The starting design is an 83-residue minibinder with three helices, modelled against chorismate mutase from Legionellaceae. It sits mainly on its second and third helices, while the first makes limited contact.

Target sequence: MPTIEQLREQIKNIDHDIIRFIALRQDLCKKMGALKRKAGKQIIDLEQEKKNFEYYESLSNEYSIDPKFIARLFKLIIINSRIIQQQKIQKVDSS

Starting binder sequence: NSNQDLGAIELALELAKLGMESPEDAKKLARLVNELEYRDQKWEDAVKNGDSKEKQDKHFNQLIAAFSKAGKAAAEALARALQ

Backbone model:
């Protein structure tokens, strides 16, 4: 049976993996922003976002996690990604 | 802008952590996250509706400000938890 300290260590290791994958995701979003800038496209793609949130809901159900919690978590991640992509477009245009 | 990237990650971690340690910080952060989501929706609506670039930029700047405020509150809550 694990102790509280052992569980805290396991959670810490999982948190490290979560942060690493969020960082990788954000790097891909930066690259996407550069491609959208070259194509003259808008950052917000509502059709793709709808597909993404349907996917998140499906995964939430597969892993028996509250879909509302997961949706809110990804909303925050996506807001940050939108800011990063939009700032890249504005920064390049002004320089 | 690495600070803004880390700010979103820190916000998510602080929400989980604050639920365990400080209800007052969690309440404040929840209000700021609600404002952030509201400002994101306003910017999304302005883009969707084809509002002028000036209006779209105004909403985007308000979104940046809300994001900064939430990130600052998360950083302050983390600093208190480490004391």
């Amino acid at each position: 049976m694990p102790t509280i300290e052992q569980l805290r260590e396991q959670i810490k290791n999982i948190d490290h993996d979560i942060i690493r994958f969020i960082a990788l995701r954000q790097d891909l979003c930066k690259k996407m922003g550069a491609l959208k800038r070259k194509a003259g496209k808008q950052i917000i793609d509502l059709e793709q976002e709808k597909k993404n949130f349907e996917y998140y809901e499906s995964l939430s159900n597969e892993y028996s996690i509250d879909p509302k919690f997961i949706a809110r978590l990804f909303k925050l991640i996506i807001i940050n990604s939108r800011i990063i992509q939009q700032q890249k477009i504005q920064k390049v245009d002004s320089s | 802008n690495s600070n803004q990237d880390l700010g979103a990650i820190e916000l998510a971690l602080e929400l989980a952590k604050l639920g365990m340690e400080s209800p007052e910080d969690a309440k404040k952060l929840a209000r700021l996250v609600n404002e952030l989501e509201y400002r994101d929706q306003k910017w999304e609506d302005a883009v969707k509706n084809g509002d002028s670039k000036e209006k779209q930029d105004k909403h985007f700047n308000q979104l940046i400000a809300a994001f900064s405020k939430a990130g600052k509150a998360a950083a302050e809550a983390l600093a208190r938890a480490l004391q």

All structures and outcomes here come from computation, not from measurement.

The binder's Glu37, Asp40 and Glu44 form salt bridges along a basic stretch of the target made of Arg72, Lys75 and Arg82. Nearby, binder Trp43, Phe60 and Phe67 cover a more hydrophobic surface that includes target Ile44 and Ile83. Each candidate changes the best binder so far, called the parent, and is compared with it.

What happens with V33A and D57L?

Prediction: The pair is predicted to weaken binding. In the parent, Val33 rests on target Leu76 and Asp57 only grazes target Gln90. Alanine may leave a hydrophobic gap, but the candidate cannot be placed reliably, so its contacts are unknown.

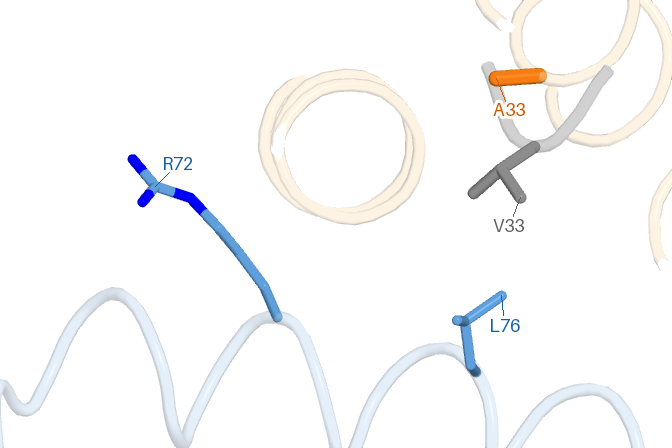
V33A beside target Arg72 and Leu76, with the old side chain in gray, the new one in orange and target residues in blue. Here and below, any dashes link polar atoms that lie close in one sampled model; some don't hold up in repeat predictions, and the text doesn't count them.

How do D40L and K55V fare?

Prediction: They are predicted to impair binding. No dependable pose emerges. Leucine cannot keep the salt bridges from binder Asp40 to target Lys75 and Arg82, a likelier cause than replacing binder Lys55, which has no lasting contact.

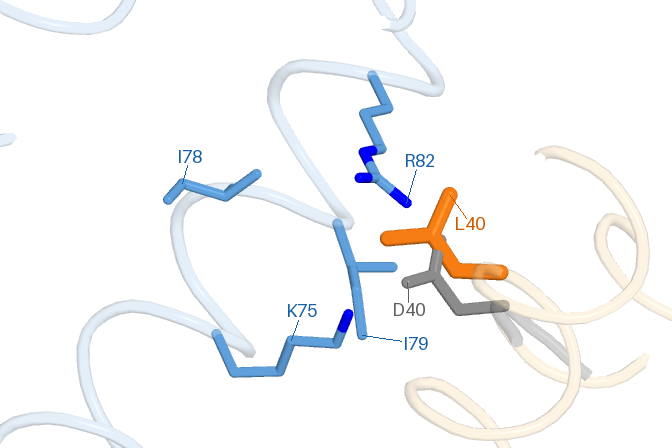
D40L, laid onto the parent's pose, near target Lys75, Ile79 and Arg82.

What if D40L comes with L18M and L63F?

Prediction: Weaker binding is again predicted, and the pose is uncertain. Binder Leu18 has no regular partner, while Leu63 lies against target Ile83. The missing acid is a shared suspect, though phenylalanine might also crowd the interface.

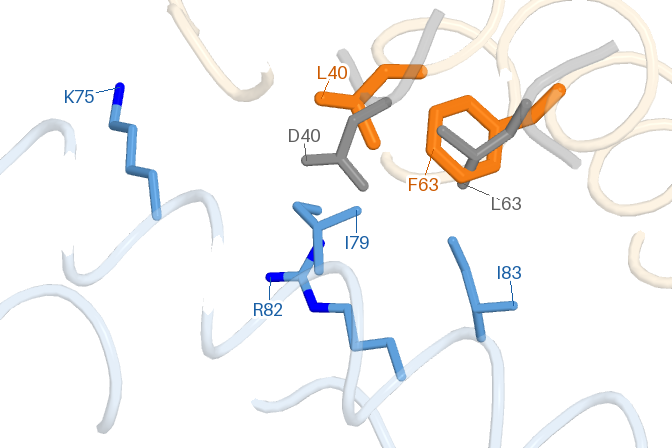
D40L and L63F with target Lys75, Ile79, Arg82 and Ile83.

What do E44D and F60I do?

Prediction: These changes are predicted to weaken binding, leaving no clear placement. Aspartate may fall short of binder Glu44's salt bridge to target Arg82. Isoleucine offers less surface than binder Phe60, which spans target Ile83, Gln86, Gln87 and Gln90.

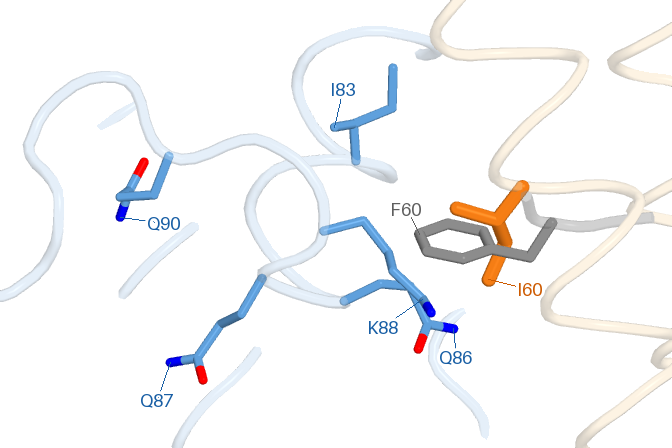
F60I among target Ile83, Gln86, Gln87 and Gln90.

And E37D with F60E?

Prediction: This candidate is predicted to bind more weakly. Its pose is unresolved, but it shortens the acid that pairs with target Arg72 and puts a charge where a ring covered target Ile83. Either could be costly.

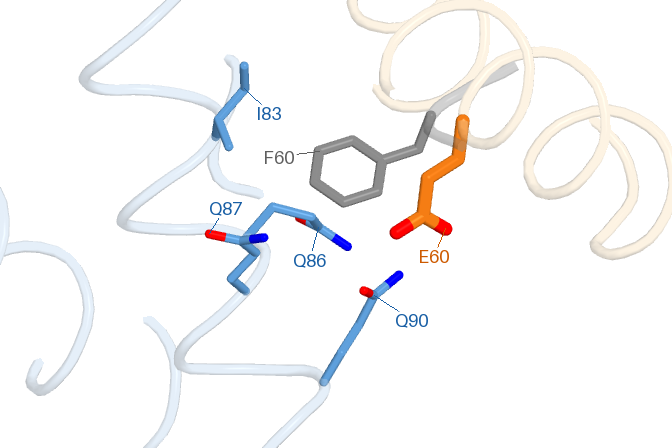
F60E, superimposed on the parent's pose, near target Ile83, Gln86, Gln87 and Gln90.

What follows from turning acids into amides with E44Q and D57N?

Prediction: Binding is predicted to weaken, and no trustworthy pose results. Binder Glu44 lies near target Glu49, a like charge, but also pairs with target Arg82. That attraction may outweigh the repulsion, although the change at binder Asp57 could contribute.

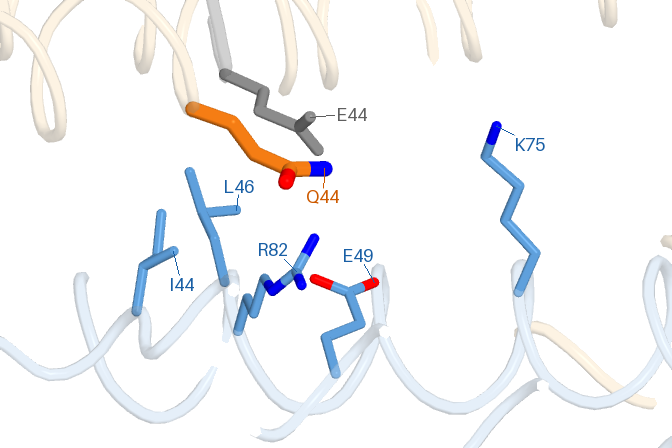
E44Q with target Ile44, Leu46, Glu49 and Arg82.

How about N34D and W43L?

Prediction: Together they are predicted to impair binding. The parent's Asn34 hydrogen-bonds to target Arg72, and its Trp43 lies across target Ile44, Arg82 and Gln86. Leucine probably cannot fill that space, though there is no reliable pose to check.

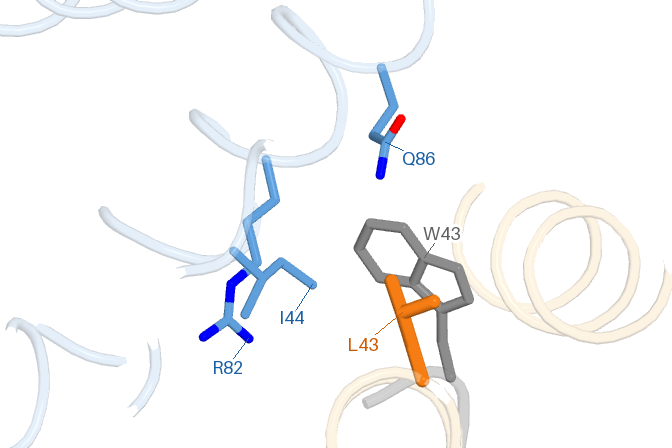
W43L beside target Ile44, Arg82 and Gln86.

What comes of E10V, L36V and K48M?

Prediction: The combination is predicted to strengthen binding greatly, and it becomes the parent. Binder Val10 meets target Leu73, where glutamate had no stable contact. Binder Val36 stays on target Ile79, and Met48 covers target Ile44 as well as Leu46.

The binder also shifts, bringing its Leu6 onto target Leu76 and Ile77 and its Ser2 into a hydrogen bond with target Asn80. Replacing charges beside hydrophobic patches plausibly helps, but no single change can take the credit.

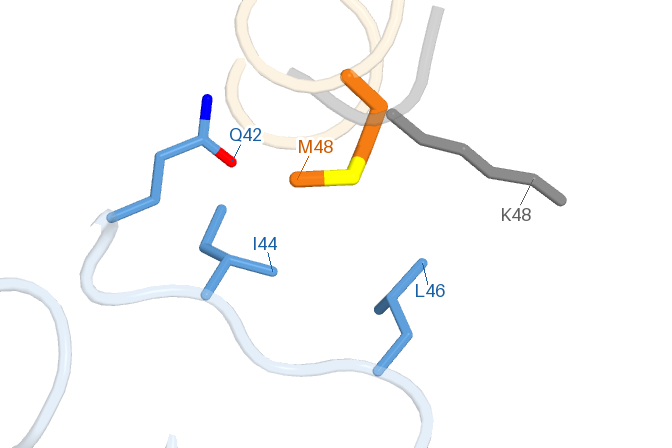
K48M near target Gln42, Ile44 and Leu46.

Where do L13Y and M48V lead?

Prediction: They are predicted to weaken binding. Binder Leu13 only skims target Leu76, whereas Tyr13 reaches target Ile18, and the shorter Val48 loses target Ile44. The pose moves, undoing the contacts just gained by binder Ser2 and Leu6, which may explain the result.

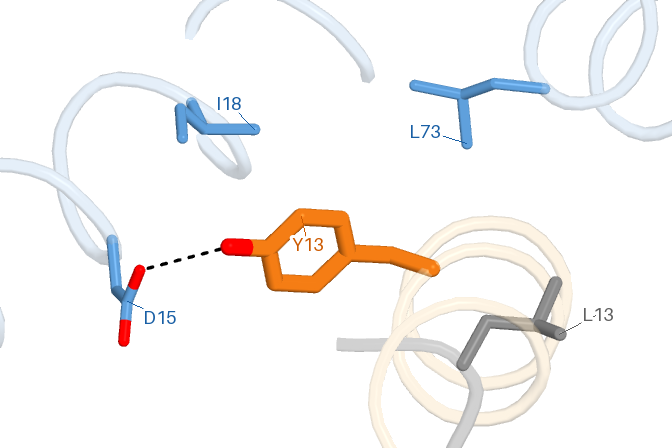
L13Y near target Asp15, Ile18 and Leu73, with the parent laid onto the new pose.

What is the effect of N34Y and E37R?

Prediction: Impaired binding is predicted. Both the hydrogen bond and the salt bridge to target Arg72 disappear, and neither replacement engages firmly. Arginine probably also suits this already positive surface poorly.

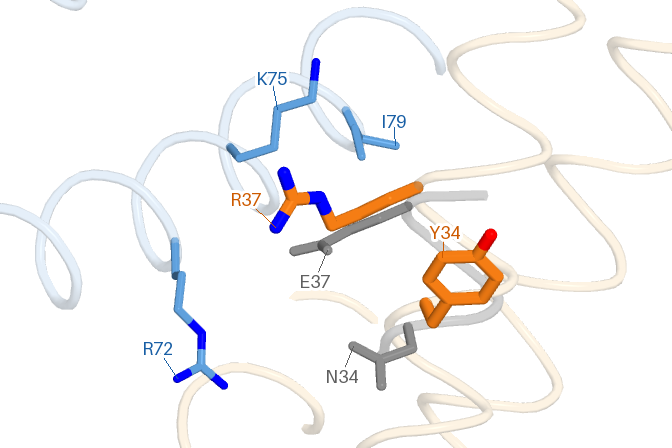
E37R and N34Y with target Arg72, Lys75 and Ile79.

How does a candidate with L6G, G7A and D40F compare?

Prediction: It is predicted to bind less well. Binder Gly6 gives up leucine's packing on target Leu76, Ile77 and Asn80, and Ala7 adds no steady contact. Binder Phe40 touches target Ile79 and Arg82 but forms no salt bridges, and the pose shifts. Lost packing and lost charge pairing could both matter.

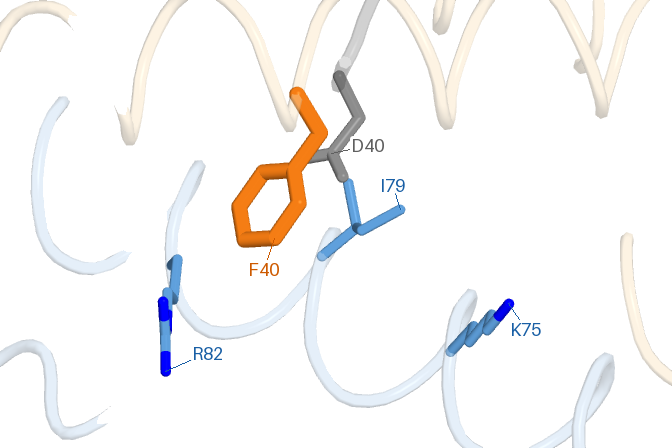
D40F beside target Lys75, Ile79 and Arg82.

What about N3H with F60N?

Prediction: The pair is predicted to impair binding. Binder His3 keeps target Gln26 and adds Ala23, but binder Asn60 merely brushes target Gln86 and Gln90. Losing the ring's broad coverage seems the likelier cause.

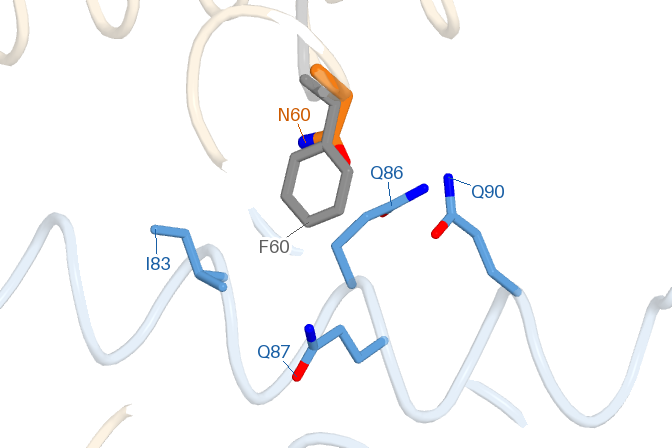
F60N among target Ile83, Gln86, Gln87 and Gln90.

What do S2V, L63N and I64V bring?

Prediction: Binding is predicted to weaken. Binder Val2 holds target Asn80 through a backbone hydrogen bond but lacks serine's hydroxyl. Polar Asn63 in the binder largely abandons target Ile79 and Ile83. New packing by binder Val2 and Val64 apparently does not compensate.

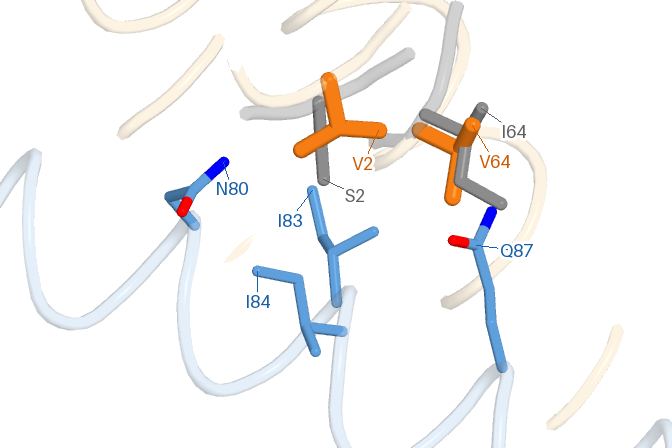
S2V and I64V with target Asn80, Ile83, Ile84 and Gln87.

Suppose the changes are M48K and F60Q?

Prediction: They are predicted to weaken binding sharply, and the binder finds no convincing placement. Its Met48 had covered target Ile44 and Leu46, and its Phe60 the patch around target Ile83. Making both polar probably undermines both patches at once.

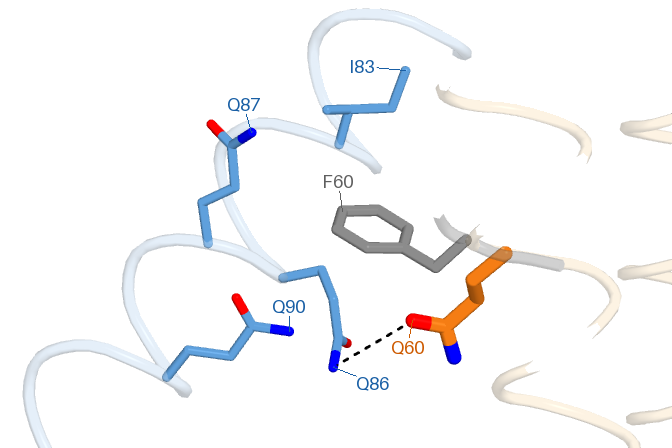
F60Q near target Ile83, Gln86, Gln87 and Gln90.

How do L11Y and F60K play out?

Prediction: This pair is predicted to impair binding severely. Binder Tyr11 loses leucine's contacts with target Asp15 and Ile19, while Lys60 retains only target Gln86. Packing on target Phe69 and Ile44 also diminishes, suggesting a broadly loosened interface.

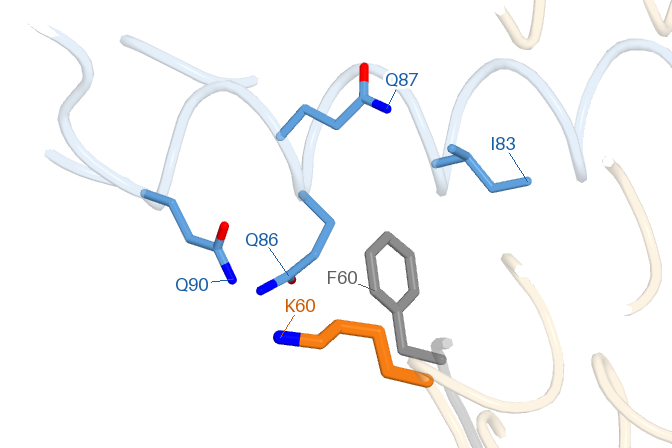
F60K with target Ile83, Gln86, Gln87 and Gln90.

What results from L15Y and I64V?

Prediction: They are predicted to improve binding, and both are carried forward. Binder Tyr15 hydrogen-bonds to target Asp15, where leucine had no consistent partner. Binder Val64 settles onto target Ile83, which isoleucine scarcely touched. Either may help, since neither is tested alone.

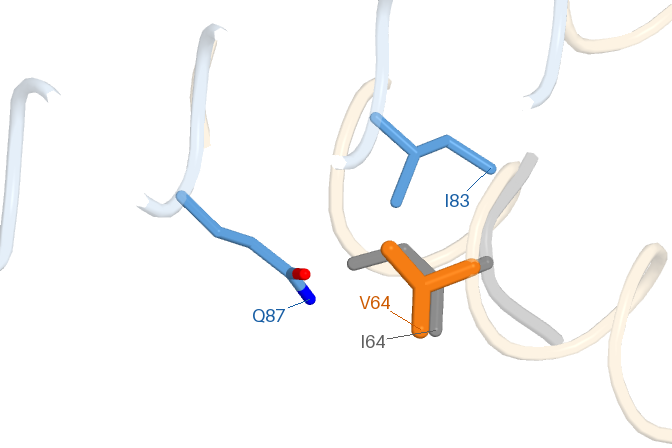
I64V beside target Ile83 and Gln87.

What if L13I is paired with V33M?

Prediction: Weaker binding is predicted. Binder Ile13 loses leucine's contact with target Leu73, while Met33 remains on target Leu76. The salt bridge from binder Lys17 to target Asp66 also goes, although binder Asp40 gains one with target Lys75. Branching close to the backbone may unsettle the first helix's fit.

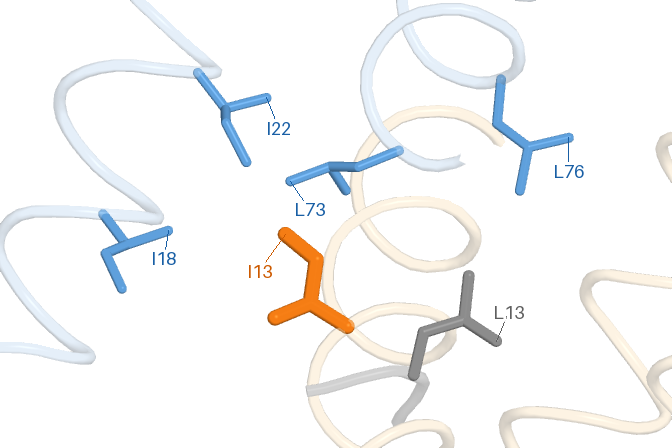
L13I among target Ile18, Ile22, Leu73 and Leu76.

How does the parent respond to E14I and E21V?

Prediction: These changes are predicted to strengthen binding, giving a new parent. Binder Glu14 sat near the like charge of target Asp15, whereas Ile14 rests on target Phe69. Binder position 21, in a loop, has no steady contact either way, and binder Asp40 gains a salt bridge to target Lys75. Trading repulsion for packing is a plausible explanation, though that change is not isolated.

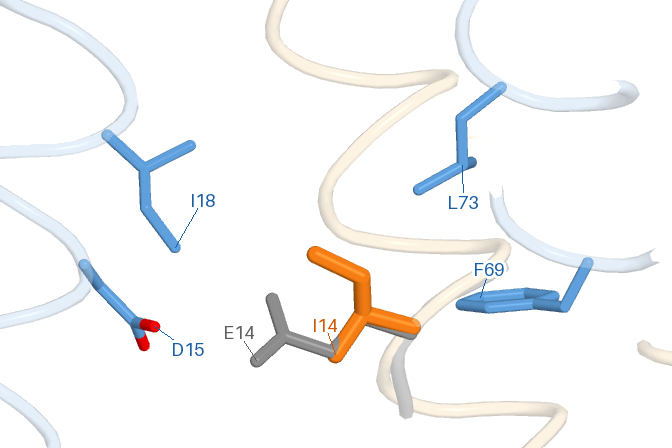
E14I with target Asp15, Ile18, Phe69 and Leu73.

What happens with S2T, L11R and E37Q?

Prediction: The set is predicted to impair binding. Binder Thr2 loses serine's hydrogen bonding to target Asn80, Arg11 keeps only target Ile19, and Gln37 cannot form the salt bridge to target Arg72. Any of these losses could be responsible.

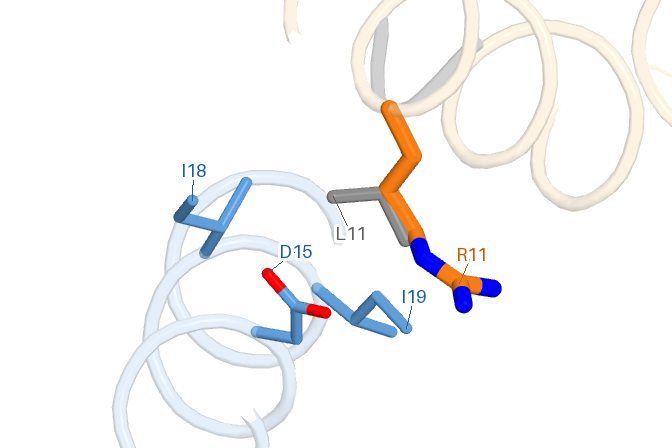
L11R near target Asp15, Ile18 and Ile19.

The best design overall carries E10V, E14I, L15Y, E21V, L36V, K48M and I64V. It is predicted to bind far more strongly than the start, with a confidently modelled interface.

Final binder sequence: NSNQDLGAIVLALIYAKLGMVSPEDAKKLARLVNEVEYRDQKWEDAVMNGDSKEKQDKHFNQLVAAFSKAGKAAAEALARALQ

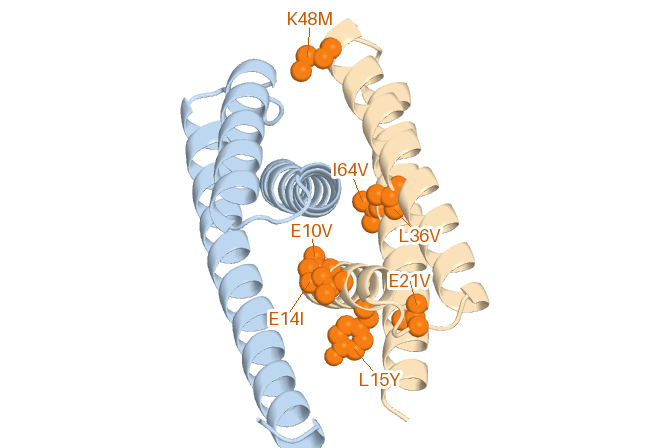
The final complex, with the target in pale blue, the binder in pale orange and side chains that differ from the start as orange spheres.

Against this target, the predictions favor a binder that engages with all three helices. On the first, they favor hydrophobic side chains at binder positions 6, 10, 11, 13 and 14, facing target Ile18, Ile22, Phe69, Leu73 and Ile77. Polar partners border that strip: binder Ser2, Tyr15 and Lys17 meet target Asn80, Asp15 and Asp66, respectively.

On the second helix, they favor binder Asn34 and the acids Glu37, Asp40 and Glu44 opposite target Arg72, Lys75 and Arg82, with bulky, nonpolar Trp43 and Met48 covering target Ile44. On the third, they favor aromatic Phe60 and hydrophobic Leu63, Val64 and Phe67 around target Ile83.

They disfavor shortening, neutralizing or reversing the second helix's bridging acids, placing an acid beside target Asp15, and making the hydrophobic contacts polar. Every candidate that replaces binder Phe60 or Asp40 is predicted to bind more weakly, although each also carries other changes.